Interviewer: The target is an endonuclease from Synergistaceae, possibly a single domain of it: MIAGIDPGRWKTGVAFAEGGGELLFSAIVPSEKAEVLVSAFKSGEWGALDRWGLEGEIKNIAGLTAEKIYVGGGTSSKEFTKNFPLEYITVDEYGTTLAARKIYWRLHRPRGIMKLIPTSLRTPPRNVDDLAAYAIILKACAD

The starting nanobody, numbered sequentially along its chain, is: EVQLVESGGGVVQPGGSLRLSCVASRIISSDFSLAWYRQTPGNQRDWLATIFSSGGTNYADSVKGRFTVSRDNAKNTVYLQMNSLRPEDTALYYCRDPITKYWGQGTLVTVSS

Computed backbone of the complex, before any changes:
Amino acid sequence: MIAGIDPGRWKTGVAFAEGGGELLFSAIVPSEKAEVLVSAFKSGEWGALDRWGLEGEIKNIAGLTAEKIYVGGGTSSKEFTKNFPLEYITVDEYGTTLAARKIYWRLHRPRGIMKLIPTSLRTPPRNVDDLAAYAIILKACAD
Amino acid sequence: EVQLVESGGGVVQPGGSLRLSCVASRIISSDFSLAWYRQTPGNQRDWLATIFSSGGTNYADSVKGRFTVSRDNAKNTVYLQMNSLRPEDTALYYCRDPITKYWGQGTLVTVSS
Repeated sequence: MIAGIDPGRWKTGVAFAEGGGELLFSAIVPSEKAEVLVSAFKSGEWGALDRWGLEGEIKNIAGLTAEKIYVGGGTSSKEFTKNFPLEYITVDEYGTTLAARKIYWRLHRPRGIMKLIPTSLRTPPRNVDDLAAYAIILKACAD
Repeated sequence: EVQLVESGGGVVQPGGSLRLSCVASRIISSDFSLAWYRQTPGNQRDWLATIFSSGGTNYADSVKGRFTVSRDNAKNTVYLQMNSLRPEDTALYYCRDPITKYWGQGTLVTVSS
């Protein structure tokens, strides 16, 4: 299983995908609760993340190991990775915010007049930090 | 709605080559990525290869060095070039959009003497 992490000042996105790029589970964890996320990676017990789940299902990652871990590069990345106990690869975050919006609308097709609004102007009805973490996975796998 | 159509399956001898195609019936927005899977009767679908919108590729260990995935954006088509085919490559081959999770109908490849 592949993991992507998008550390932010207030929200930390996390996503899990299989080798083919399919999203298994995603969540947005409050950055003040980052220790829960770190503990989940350390133990391989993912159940605590379900309360913040957004896409996919927690059962899809049950019993799986994060064999590759990608972390978005940026100011919040240094603070998150300071105490991260596993090997990870830093990925340049350029373009991942727009990619996250595009992914949202591919998962949740716009209807009615929303179809007429360009993706850069069409704001998703929720935070998409979890999909930014998924975009980090997709960017890393493409390299 | 997006439809994916596989083609190019057939019967080929061991050691032979075959090229599969996957055509998207509509332009998927700016992230045109496709994955190839195969399935034998009674088994789950196995992932083989993915080509991402950037042109980057990823392969399952079972097909590395024998299979090559490529793309023609002008035709909205992704290809799977299969070389050095073996009887165990006999399967129904599918393409899939890994983000929206749409499947194609499949194309049958039979490798037999």

Designer: Every structure and binding outcome here is computed, with no measured affinity behind it.

Interviewer: What does S33→E do in the binder's CDR1?

Designer: It is predicted to be advantageous. S33 has no steady target contact, whereas glutamate forms a salt bridge with the target's helical R106. That charge pairing probably explains the gain, and this variant becomes the template.

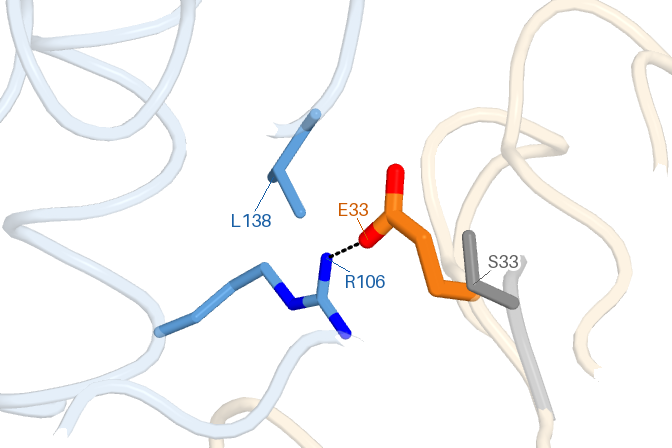
S33→E beside target R106 and L138, with the old side chain gray, the new one orange and target residues blue. Only one of the repeated predictions is pictured each time, with dashes for its possible hydrogen bonds; the text counts only contacts that most of the models share.

Interviewer: What about S54→K/P98→W/T100→S, across CDR2 and CDR3?

Designer: The variant is expected to be a much weaker binder, so the template stays. Originally, S54 grazes target A142, T100 brushes R106, and P98 rests against G21 and E22. The variant cannot be placed reliably. Tryptophan may crowd that target loop, but no edit is isolated.

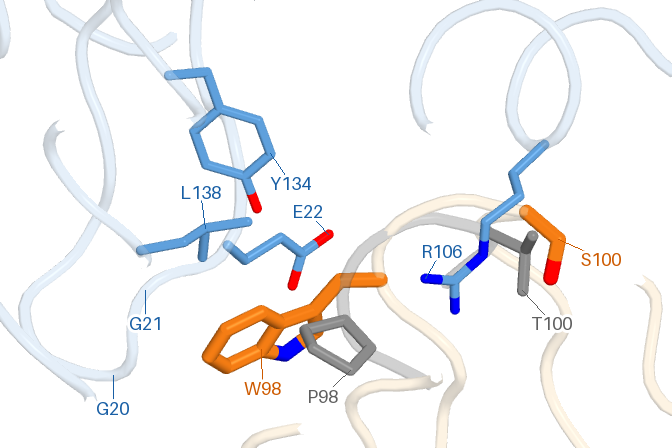
P98→W/T100→S with target G20, G21, E22 and R106.

Interviewer: And N58→K in CDR2?

Designer: It is predicted to be tolerated, with no real gain, and is not kept. Asparagine only skims target G19 and C141, while lysine hydrogen-bonds to the G19 backbone. However, binder W47 loses its contact with G19, and P98 with G21, perhaps cancelling the benefit.

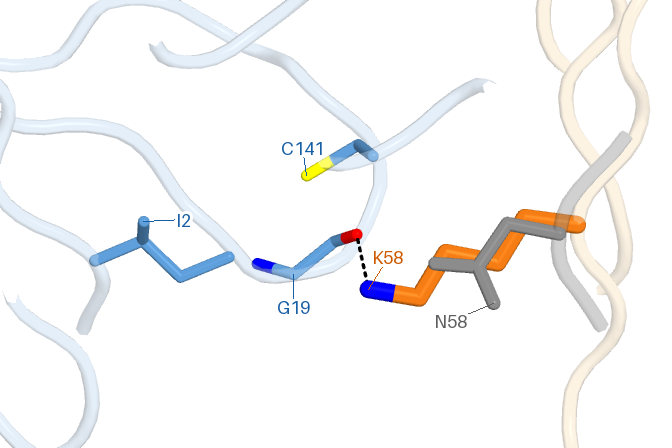
N58→K with target I2, G19 and C141.

Interviewer: How does T50→N fare, also in CDR2?

Designer: It is predicted to be very damaging and is dropped. Threonine hydrogen-bonds to the target's G20 backbone, and with asparagine no dependable binding arrangement emerges. Both are polar, so threonine's compact, branched shape may matter against this glycine-rich loop.

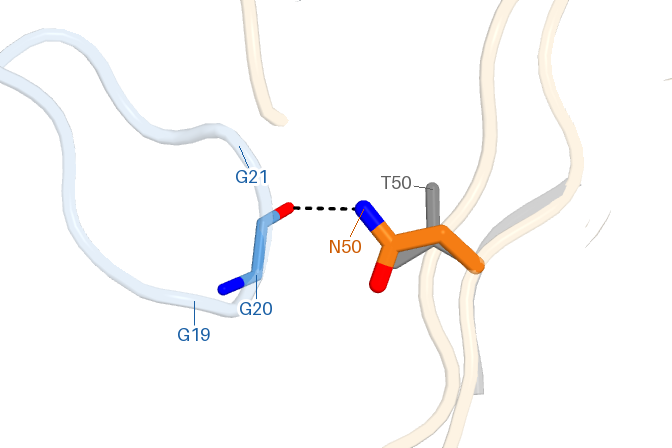
T50→N beside target G19, G20 and G21.

Interviewer: What happens with D31→W in CDR1?

Designer: That is expected to hurt, so aspartate stays. D31 lies against target K102, forms a salt bridge with it, and makes a backbone hydrogen bond to R106. The tryptophan variant's position is uncertain, but losing the negative charge is a plausible cause.

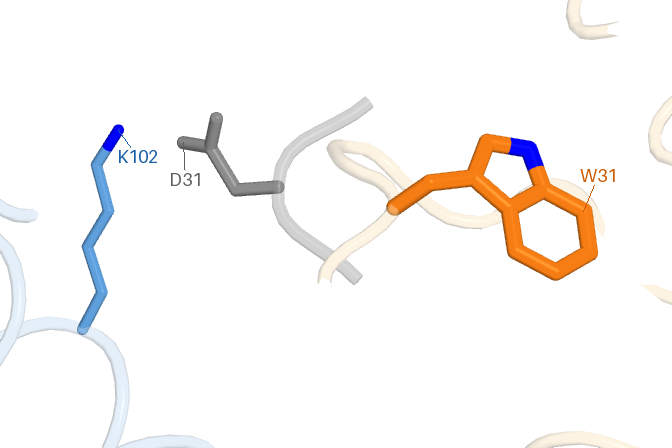
D31→W near target K102.

Interviewer: And T57→R in CDR2?

Designer: It is predicted to be harmless but no improvement, and the template stands. Either side chain makes only glancing contact with target C141 and A142, so arginine apparently finds no useful partner.

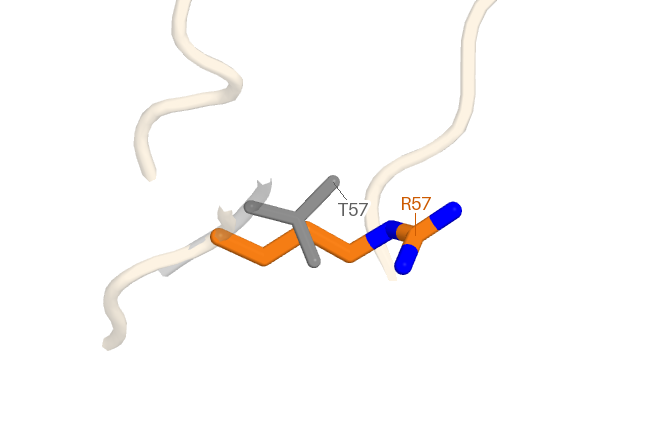
T57→R, with no target residue close enough to draw.

Interviewer: What comes of A35→T/T50→L/N58→L, in CDR1 and CDR2?

Designer: This variant is predicted to bind far worse and is discarded. In the template, A35 grazes target G20, T50 hydrogen-bonds to its backbone, and N58 skims G19 and C141. No trustworthy complex emerges afterwards. Leucine cannot supply threonine's side-chain hydrogen bond, though any of these edits could contribute.

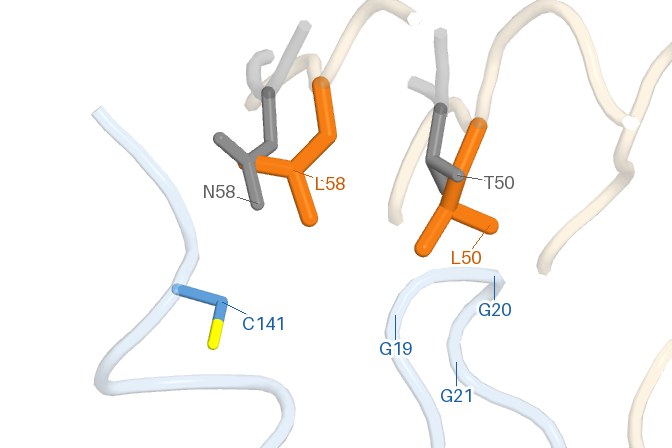
T50→L/N58→L with target G19, G20, G21 and C141.

Interviewer: What does G56→A do in CDR2?

Designer: It is predicted to be harmful, so glycine remains. Alanine turns a faint contact with target A142 into closer packing, and binder N58 gains a hydrogen bond to the G19 backbone. Those contacts don't explain the loss. Perhaps the loop needs glycine's backbone freedom.

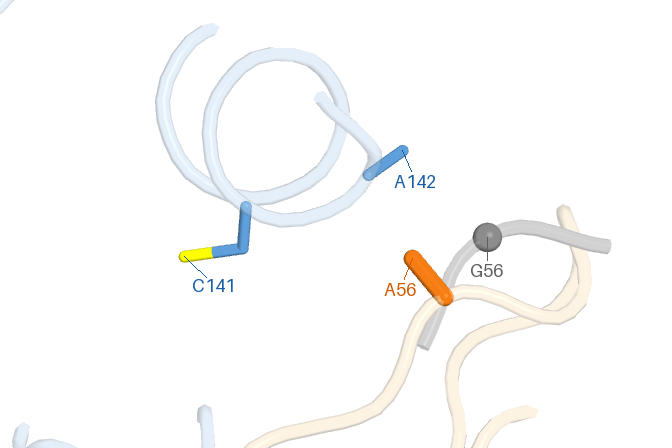
G56→A beside target C141 and A142.

Interviewer: And S53→A, in the same loop?

Designer: It is expected to help, and the variant becomes the template. Neither serine nor alanine holds a steady target contact, and binder D31 loses its backbone hydrogen bond to R106. The contacts leave this gain unexplained, though the loop's shape may be involved.

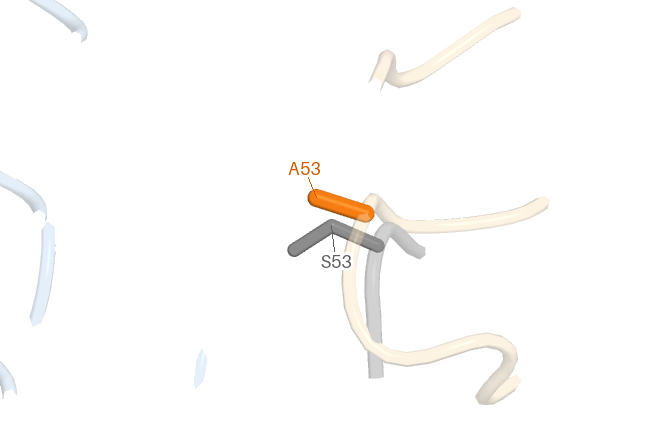
S53→A, with no target residue near enough to show.

Interviewer: What about E33→N/I99→V/K101→G, in CDR1 and CDR3?

Designer: Together they are expected to hurt badly, and the template is unchanged. E33 pairs with target R106, and I99 nestles against R106, L107 and Y134. K101 lies along E22, forms a salt bridge with it and hydrogen-bonds to the L23 backbone. The variant has no reliable placement. Removing both salt bridges is a likely cause, though the edits aren't separated.

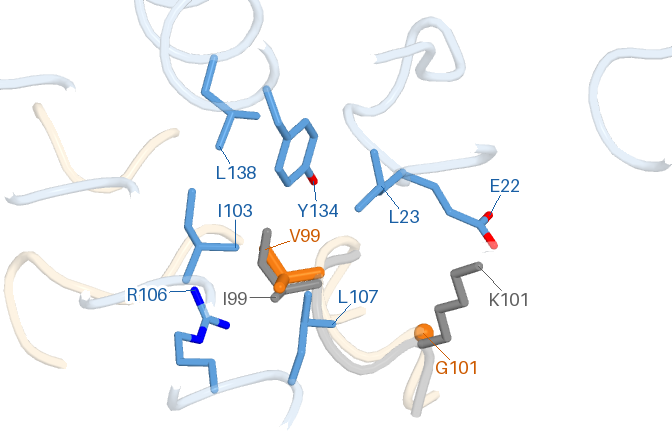
I99→V/K101→G with target E22, L23, R106, L107 and Y134.

Interviewer: How does S29→D/N58→K/I99→V do, touching all three CDRs?

Designer: It is expected to be a much stronger binder and becomes the template. S29 has no steady contact, but aspartate sits against target K102 and hydrogen-bonds to T119. K58 replaces light contacts with a hydrogen bond to the G19 backbone, V99 keeps isoleucine's partners, and binder I28 gains contact with P110. An acid plausibly suits this basic surface, and N58→K alone made little difference earlier, but the credit belongs to the combination.

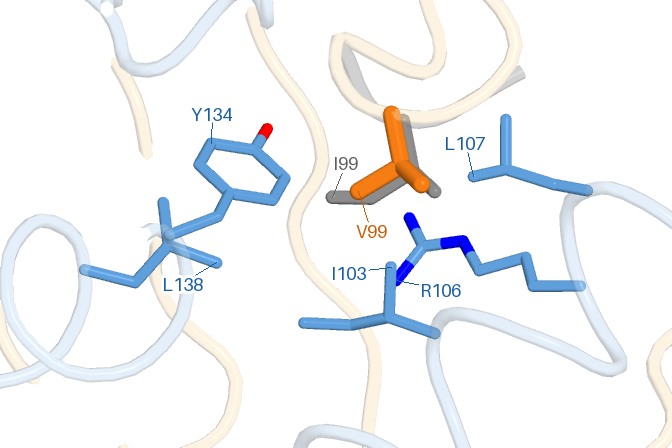
I99→V among target I103, R106, L107, Y134 and L138.

Interviewer: And T100→R in CDR3?

Designer: That is predicted to be highly damaging, so threonine stays. T100 fits against target R106 and L107. Arginine still touches R106 but brings positive charge close to both R106 and R109, which probably repel it. Binder I28 also loses its packing with R109 and P110, and D29 with K102.

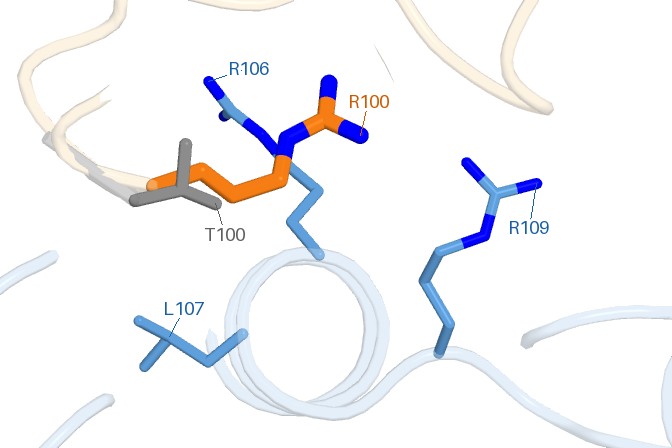
T100→R near target R106, L107 and R109.

Interviewer: What does D31→N do in CDR1?

Designer: The variant is predicted to bind worse and is set aside. Aspartate's salt bridge with target K102 disappears, and asparagine makes no steady contact. Binder I28 slips from R109 and P110, and D29 loses its hydrogen bond to T119. Since asparagine is similar in size but neutral, charge seems to be what counts, consistent with the tryptophan result.

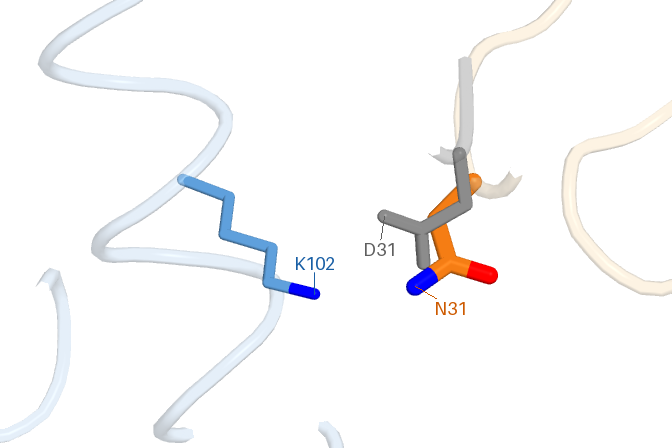
D31→N beside target K102.

Interviewer: What about I28→L/S54→M/R96→D, one edit in each CDR?

Designer: They are predicted to be very harmful and are not adopted. Beforehand, I28 leans on target R109 and P110, S54 grazes A142, and R96 forms a salt bridge with E22. The variant's binding geometry is unresolved. Putting an acid opposite E22 could cause repulsion, but the other edits may share the blame.

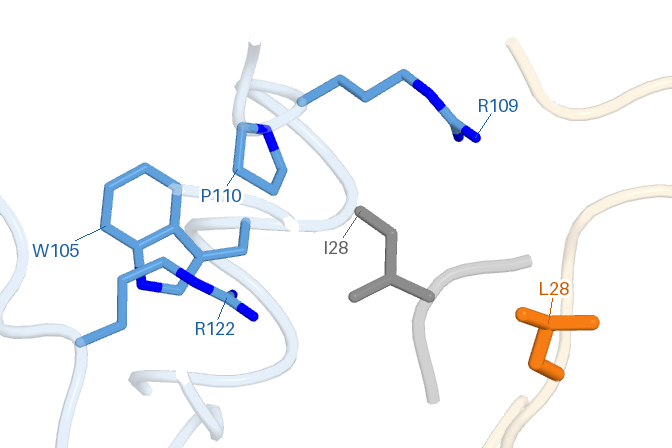
I28→L, with the variant laid onto the template's pose, near target W105, R109, P110 and R122.

Interviewer: And T50→N in CDR2, on the current template?

Designer: Again a much weaker binder is expected, and threonine stays. This time asparagine keeps the hydrogen bond to the target's G20 backbone. Binder D31 gains packing with K102, but D29 loses it, and K58 loses its bond to G19. Hydrogen bonding at position 50 therefore seems insufficient without the right shape.

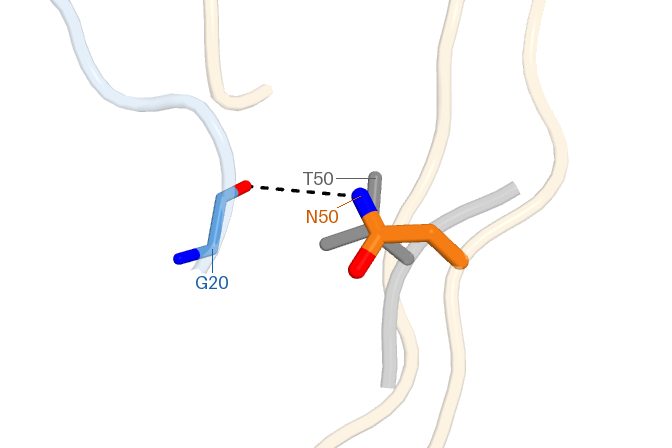
T50→N beside target G20.

Interviewer: Which design comes out best overall?

Designer: The one carrying S29→D/S33→E/S53→A/N58→K/I99→V. It is predicted to bind far better than the starting nanobody, with a confidently modelled interface.

Its sequence is: EVQLVESGGGVVQPGGSLRLSCVASRIIDSDFELAWYRQTPGNQRDWLATIFASGGTKYADSVKGRFTVSRDNAKNTVYLQMNSLRPEDTALYYCRDPVTKYWGQGTLVTVSS

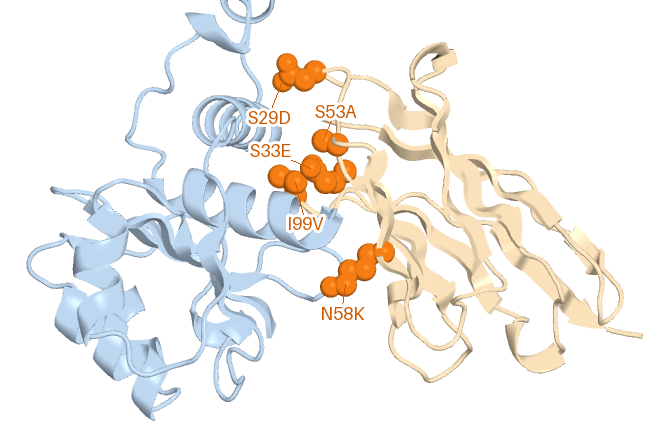
The final complex, with the target pale blue, the binder pale orange and side chains that differ from the start as orange spheres.

Interviewer: So what does this target want from a binder?

Designer: The predictions favor acids facing its basic helix: binder D29 and D31 at K102, and E33 and D97 at R106. Opposite the target's E22, they favor positive side chains, R96 and K101. The neighbouring glycine-rich loop takes backbone hydrogen bonds from binder T50 and K58, with W47 and P98 resting against it.

Nonpolar packing completes the modelled interface. Binder F52 covers L138, C141 and A142, V99 meets R106, L107 and Y134, and I28 lies against R109 and P110. The predictions also favor alanine at binder position 53 and glycine at 56, for reasons the contacts don't reveal. They argue against neutralizing D31, replacing T50 even with polar asparagine, or putting a positive charge at position 100, beside the target's arginines.